# Substitutions in a nanobody designed against RelE

The target was the addiction module toxin RelE.

Target sequence: MRKIIFYCLENGECPVRNFLDSLSSKQVEKVFFVLDLIENFDLVPSKFFKKLGATDDIWEVRIQYGNDIFRLLGFFDGNDLIVLNHAFTKKTQKTPDKEIKTAERRKKDYSTNTKRRLS

Starting nanobody binder, numbered sequentially along the chain: DVQLVESGGGSVQAGGSLRLSCAASGKIPLRTLTGWFRQAPGKEREGVAAGPSDDRSTYYADSVKGRFTVSLDNAENTVYLQMNSLKPEDTALYYCAAIDLDPRTRNPLVRNFYWGQGTQVTVSS

Here is the predicted structure of the unmutated complex.
């Protein structure tokens, strides 16, 4: 099955973890419900996990708790590893381009770090 | 700690029905339950149904969609899995799961599920 990890900067800070630390316990429980569904189910409905069109293969984890809408962005590293590298509270109907660009930039940074690890 | 008790498993003929129960202790709100899972001998664990979530929706694996139904009894603090039109490939240990309430204080890169001991479902041809 799939495994989810959080992207971390060289200084050890992890953007998704920092975002989750700002949430209530109940909100975090809902986030982990969705993450566990993504890891443990072969087919995941697009209401929870969706590839964003017109992006550098960015995927969106979609979480709703009451009136709060959260998005975690990331990408696949191979077939079974998902790297989540950006998180935000959604305030509009569409994911803002700035959030996608942040996730794409961090994906490129991760690819550079992965090349370093492999070498 | 988290206390989950599954019941209702057993042996049935193909085409039969079973109803599984997952009782959560009074220390665990029903919304901490993530759903139903199963594991057949020699196979990886797979999700069967996720939910009901806080909005009462439920997701089903394609292999069981239309045959299995989750229902909730808030008064008894219990979640049910109704399994109809059972097939031999449904044979597995079935269990419900809950989230560890403090996942980020222990390991932000890994979450902890709590699993019950499970209830065996055996479907003969």
């Amino acid at each position: 099955m799939r495994k989810i990890i959080f992207y971390c900067l060289e200084n050890g800070e992890c953007p998704v973890r920092n975002f989750l630390d700002s949430l209530s316990s109940k909100q975090v429980e809902k986030v982990f419900f969705v993450l566990d569904l993504i890891e443990n189910f072969d087919l995941v409905p697009s209401k929870f996990f969706k590839k964003l069109g017109a992006t550098d293969d960015i995927w969106e984890v979609r979480i709703q708790y009451g009136n709060d809408i959260f998005r975690l962005l990331g990408f696949f590293d191979g077939n079974d590893l998902i790297v989540l590298n950006h998180a935000f509270t959604k305030k509009t109907q569409k994911t803002p381009d700035k959030e996608i660009k942040t996730a794409e930039r961090r994906k490129k940074d991760y690819s550079t770090n992965t090349k370093r690890r492999l070498s | 700690d988290v206390q989950l008790v599954e019941s209702g498993g057993g042996s049935v003929q193909a085409g039969g029905s079973l109803r599984l129960s997952c009782a959560a202790s009074g220390k665990i709100p029903l919304r901490t339950l993530t759903g139903w899972f199963r594991q057949a001998p020699g196979k990886e664990r797979e999700g069967v149904a996720a939910g009901p979530s806080d909005d009462r929706s439920t997701y089903y694996a394609d292999s069981v969609k239309g045959r299995f139904t989750v229902s909730l009894d808030n008064a008894e603090n219990t979640v049910y899995l109704q399994m109809n039109s059972l097939k031999p490939e449904d044979t597995a240990l079935y269990y419900c799961a809950a989230i560890d309430l403090d996942p980020r204080t222990r390991n932000p890169l890994v979450r902890n599920f709590y699993w019950g001991q499970g209830t065996q479902v055996t479907v003969s041809s």

All structures and outcomes were computed rather than measured, and real binding may differ.

## Trial 1

Predicted binding was worse than that of the starting design after three binder substitutions: R to I at position 31, S to V at position 53 and R to K at position 111. Originally, R31 in CDR1 grazed target K26 and E29, while S53 in CDR2 rested against target K30 and F33. R111 in CDR3 lay against target F32 and formed salt bridges with D36 and E39. The variant could not be placed reliably, and no single substitution could be blamed.

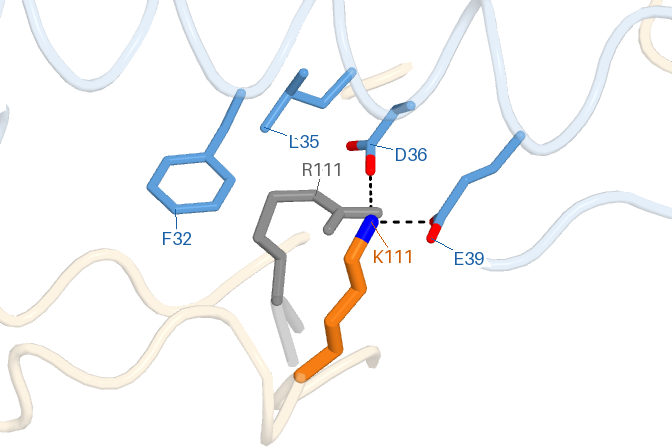
R to K at position 111 near target F32, D36 and E39, with the old side chain gray, the new one orange and target residues blue. Throughout, dashed lines are the polar contacts of just the one model drawn; the text follows the consensus of the predictions, so the two can differ.

## Trial 2

D to I at position 55 and R to L at position 104 produced looser predicted binding than the working design. Neither D55 in CDR2 nor R104 in CDR3 had touched the target consistently, and the variant had no dependable pose. Exchanging two charges for hydrophobic side chains may have disturbed the loops, but the contacts offered no explanation.

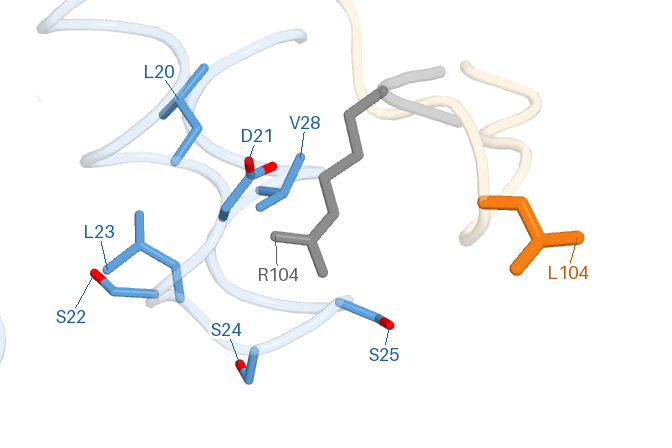
R to L at position 104, overlaid on the earlier pose near target D21, S22 and S25.

## Trial 3

R to L at position 31 was predicted to be a wash, and the working design was retained. Leucine gave up the faint contacts that arginine had made with target K26 and E29. Elsewhere, binder T32 gained packing and a hydrogen bond with target E29, and binder R106 met target F32. These gains may have offset a small loss, or R31 may have contributed little.

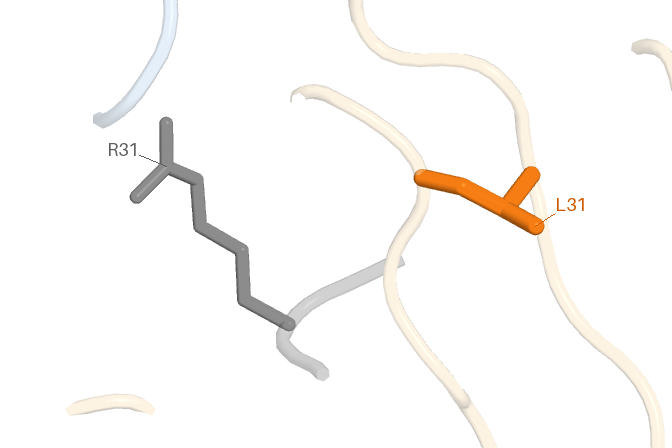
R to L at position 31, with the old binder overlaid on the new pose and no target residue close enough to draw.

## Trial 4

After G to W at position 51, Y to W at position 59 and R to K at position 111, modelled binding was worse than that of the working design. In CDR2, G51 had just reached target F33, while Y59 lay against target L37, F41 and P45 and hydrogen-bonded to the L43 backbone. Tryptophan lacks the tyrosine hydroxyl, and two bulky indoles may have crowded this patch. Without a reliable pose, their effect could not be separated from that of altering the salt-bridging binder R111.

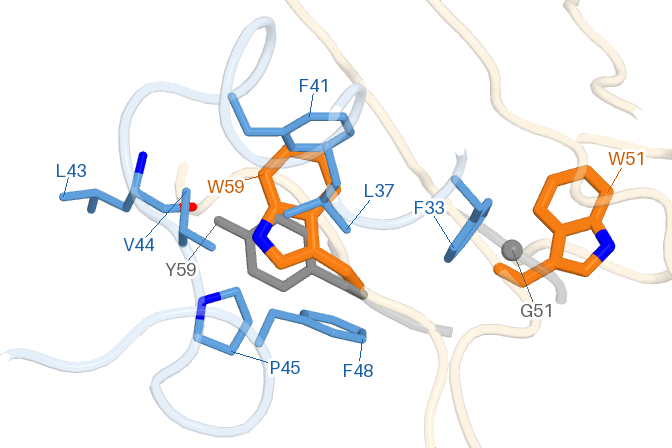
Y to W at position 59 and G to W at position 51, overlaid on the earlier pose near target F33, L37, F41 and P45.

## Trial 5

S to L at position 53, Y to N at position 59 and L to P at position 101 produced far looser predicted binding than the working design. All three original residues had touched the target: S53 at K30 and F33, Y59 at the hydrophobic patch around L37, and L101, in CDR3, at E29. No trustworthy pose emerged. Asparagine offers much less packing surface than tyrosine, and proline restricts the backbone, so either could have contributed, as could the added bulk at position 53.

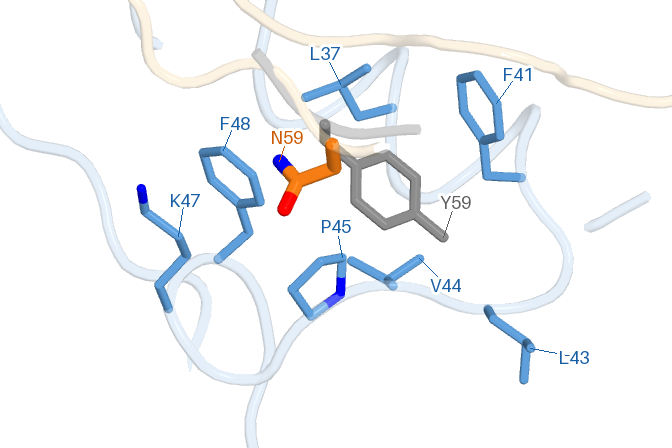
Y to N at position 59 near target L37, F41, L43 and P45.

## Trial 6

Together, D to G at position 54, I to A at position 99 and R to K at position 111 were a predicted setback. D54 in CDR2 had formed a salt bridge with target K30 and leaned on Y65, while I99 in CDR3 brushed target D36, a partner of binder R111. Glycine could not supply that salt bridge, a plausible cost, although the variant's placement was too uncertain to confirm it.

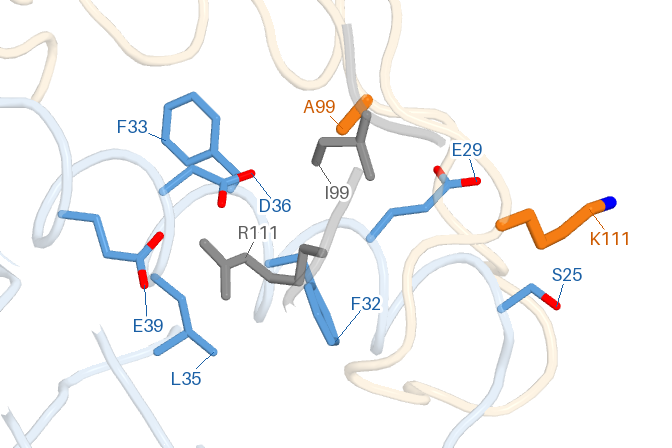
R to K at position 111 and I to A at position 99, overlaid on the earlier pose near target F32, D36 and E39.

## Trial 7

Predicted binding after P to R at position 103 was better than that of the working design, and the substitution was carried forward. P103 in CDR3 had made no lasting contact, whereas arginine lay against target E29 and formed a salt bridge with it. The pose also shifted, bringing L33 in the binder's CDR1 onto target F33. The long, positive side chain probably helped by reaching the acidic residue, although removing proline may also have freed the loop.

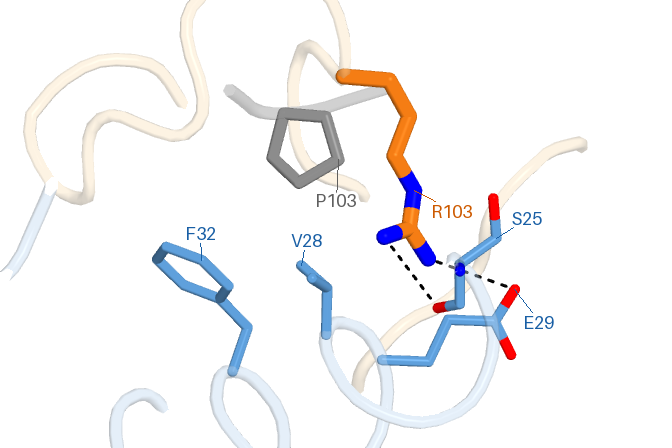
P to R at position 103 near target S25, V28, E29 and F32.

## Trial 8

D to E at position 55 produced much looser computed binding than the new working design. Binder D55 had no consistent partner on the target, and the variant could not be positioned with confidence, so contacts did not account for the loss. Because glutamate preserves the charge and adds only one methylene group, the result suggested that side-chain geometry mattered in this part of CDR2.

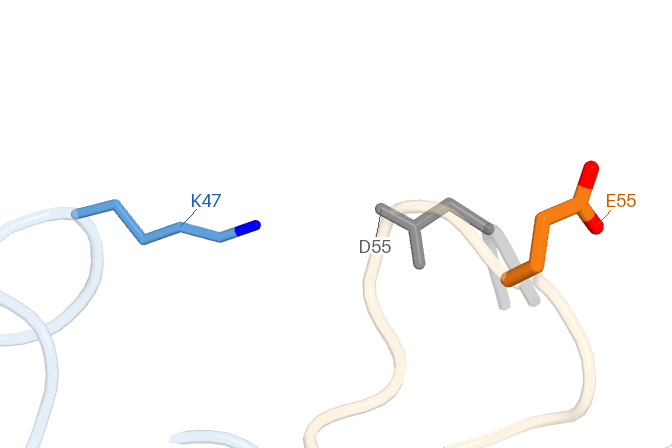
D to E at position 55 near target K47.

## Trial 9

D to N at position 55 with R to K at position 111 was predicted to be a large setback. Binder R111 had paired with target D36 and E39, while D55 lacked a stable contact, and the variant's contacts remained unresolved. Asparagine keeps roughly the shape of aspartate without its charge. Position 55 may therefore have needed both shape and charge, although the accompanying lysine prevented a firm conclusion.

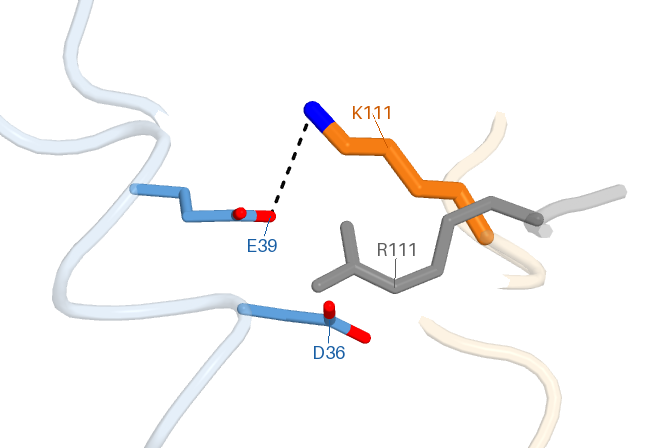
R to K at position 111 near target D36 and E39.

## Trial 10

After Y to R at position 59, I to L at position 99 and R to K at position 111, expected binding was far worse than that of the working design. Binder Y59 had rested on target L37 and P45, I99 had grazed target D36, and R111 had bridged target D36 and E39. A charged arginine would plausibly suit the hydrophobic patch less well than tyrosine, but there was no reliable pose to distinguish among the three substitutions.

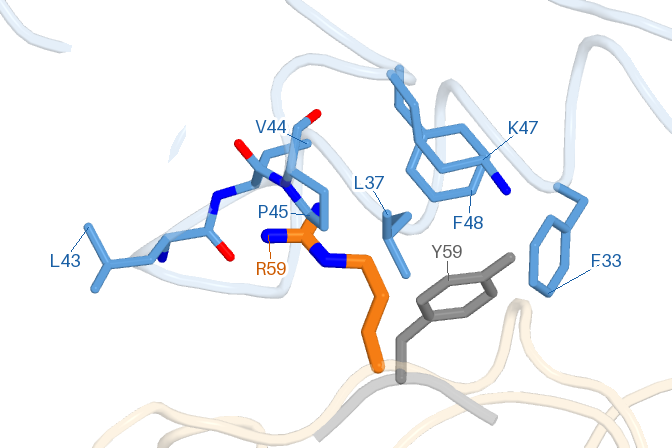
Y to R at position 59, overlaid on the earlier pose near target L37, P45 and F48.

## Trial 11

R to G at position 56, L to V at position 109 and R to K at position 111 produced tighter predicted binding than the working design, and all three were kept. K111 preserved both salt bridges to target D36 and E39, so lysine was tolerated in this setting. In CDR3, L109 had lain against target K3 and I5, whereas the smaller valine only skimmed I5 and F6. Position 56 made no steady contact before or after. The contacts left the gain unexplained, though glycine may have allowed a more favorable CDR2 conformation.

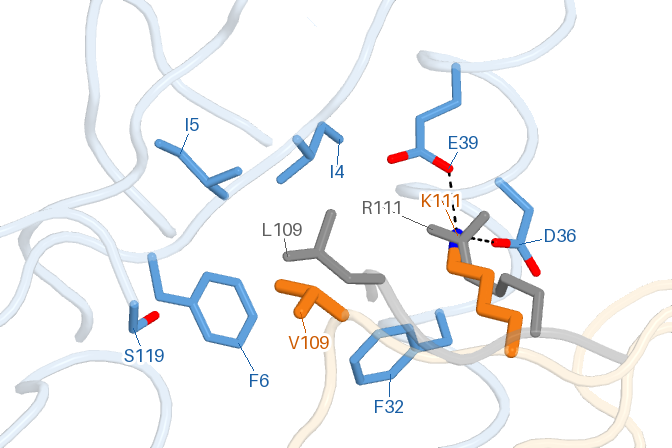
R to K at position 111 and L to V at position 109 near target I5, F6, D36 and E39.

## Trial 12

P to F at position 29, R to M at position 31 and Y to T at position 59 amounted to a large predicted setback. In CDR1, P29 had no regular partner and R31 only brushed target E29. Binder Y59, by contrast, had covered target L37, F41 and P45 and hydrogen-bonded to the L43 backbone. Threonine was probably too short to do the same, but its effect was not isolated and the new pose was uncertain.

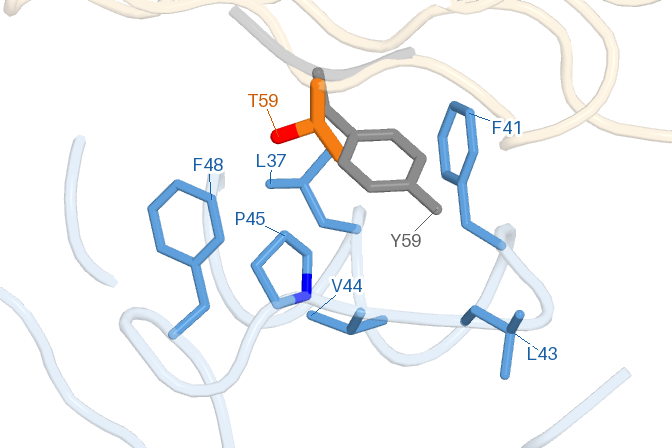
Y to T at position 59, overlaid on the earlier pose near target L37, F41, L43 and P45.

## Trial 13

Modelled binding after P to L at position 52 was far worse than that of the working design. Binder P52 had no sustained contact with the target, and the variant yielded no convincing pose. The cause may have been indirect: the rigid proline could have held CDR2 in a shape that presented neighboring residues to the target.

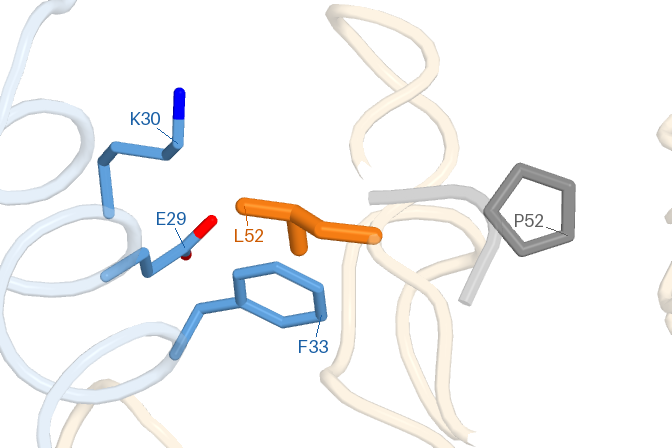
P to L at position 52, overlaid on the earlier pose near target E29, K30 and F33.

## Trial 14

K to F at position 111 and F to W at position 113 produced tighter computed binding than the working design, and both were carried forward. The lysine's salt bridges gave way to phenylalanine packing against target F32, L35, D36 and E39. Further along CDR3, W113 reached target D36, whereas F113 had lacked a steady contact.

Binder L33 also gained contact with target F32 and lost it with D36. Framework G47 formed a hydrogen bond with target N40, backbone to backbone, and binder D54 gained a backbone hydrogen bond to target E29. Broader coverage of the target helix apparently outweighed the lost charge pairs, although neither substitution could be credited alone.

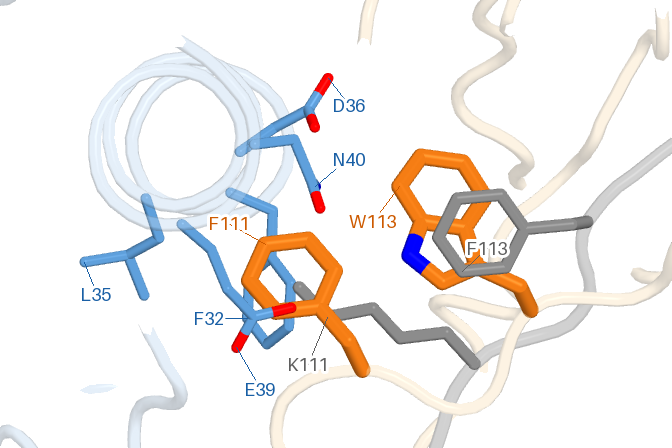
K to F at position 111 and F to W at position 113 near target F32, L35, D36 and E39.

## Trial 15

P to L at position 52, N to G at position 107 and P to R at position 108 were predicted to be a major setback. None of these binder residues had engaged the target consistently in the working design, and the variant could not be placed reliably. Leucine at position 52 had already caused a large loss alone and may have sufficed here, leaving the effect of the two CDR3 substitutions unknown.

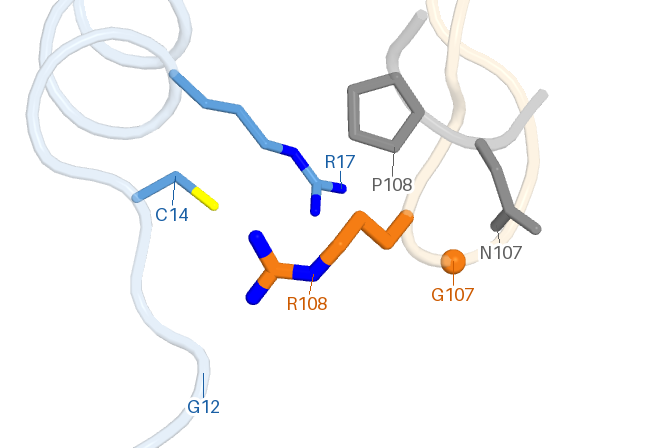
P to R at position 108 and N to G at position 107, overlaid on the earlier pose near target G12, C14 and R17.

## Trial 16

After T to Y at position 32 and F to K at position 111, predicted binding was far worse than that of the working design. T32 in CDR1 had only grazed target E29, whereas tyrosine lay against target E29 and F32 and hydrogen-bonded to D36. K111 replaced the broad phenylalanine packing with a salt bridge to target E39.

The pose shifted, and binder L33 moved from target F32 to D36. Binder G47 lost its hydrogen bond to target N40, and binder A50 left target F33. New contacts from binder F37 to target F41 and from binder P108 to target F6 apparently did not compensate. The result fitted a preference for phenylalanine at position 111, though the bulky Y32 could also have displaced the binder.

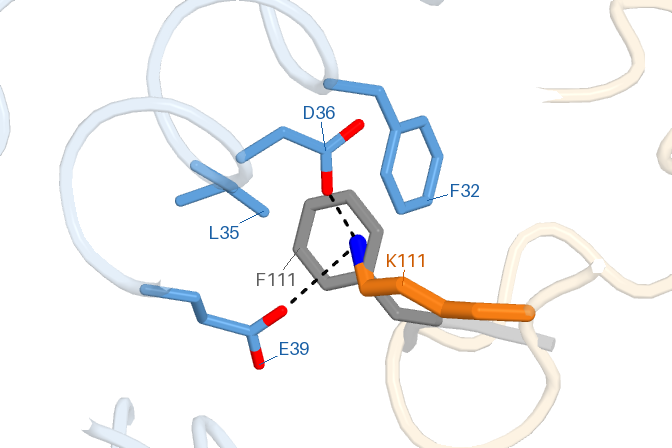
F to K at position 111 near target F32, L35, D36 and E39.

## Final design and target preferences

The best design came from trial 14 and was predicted to bind far better than the starting nanobody, with moderate confidence in its interface. It carried R to G at position 56, P to R at position 103, L to V at position 109, R to F at position 111 and F to W at position 113.

Final sequence: DVQLVESGGGSVQAGGSLRLSCAASGKIPLRTLTGWFRQAPGKEREGVAAGPSDDGSTYYADSVKGRFTVSLDNAENTVYLQMNSLKPEDTALYYCAAIDLDRRTRNPVVFNWYWGQGTQVTVSS

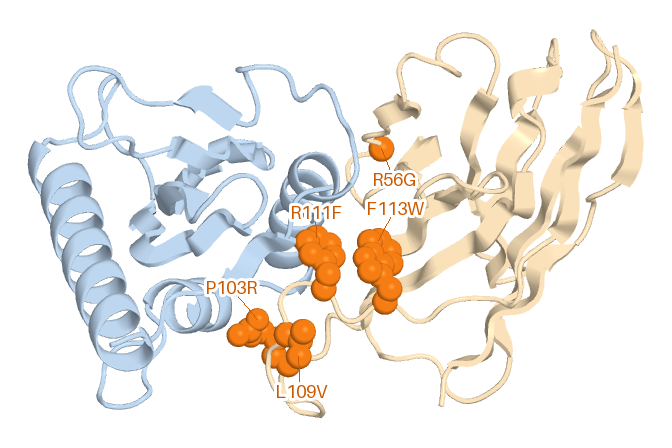
The final complex, with the target pale blue, the binder pale orange and side chains that differ from the start as orange spheres.

The predictions favored hydrophobic and aromatic coverage of the target helix from E29 to E39, supplied by binder L33, I99, L101, F111 and W113. They also favored tyrosine at binder position 59, where the ring met target L37, F41, P45 and F48 and a hydrogen bond reached the L43 backbone. Every variant replacing it fared worse, though always alongside other substitutions. Arginine at position 103 was the only substitution shown to help alone, although its salt bridge was not among the final contacts.

In CDR2, the predictions favored proline at position 52 and short acidic side chains at positions 54 and 55, which paired with target K26 and K30, respectively, in the final model. They argued against disturbing this loop or giving up Y59: even residues without a steady contact, as P52 and D55 were when tested, could be costly to replace.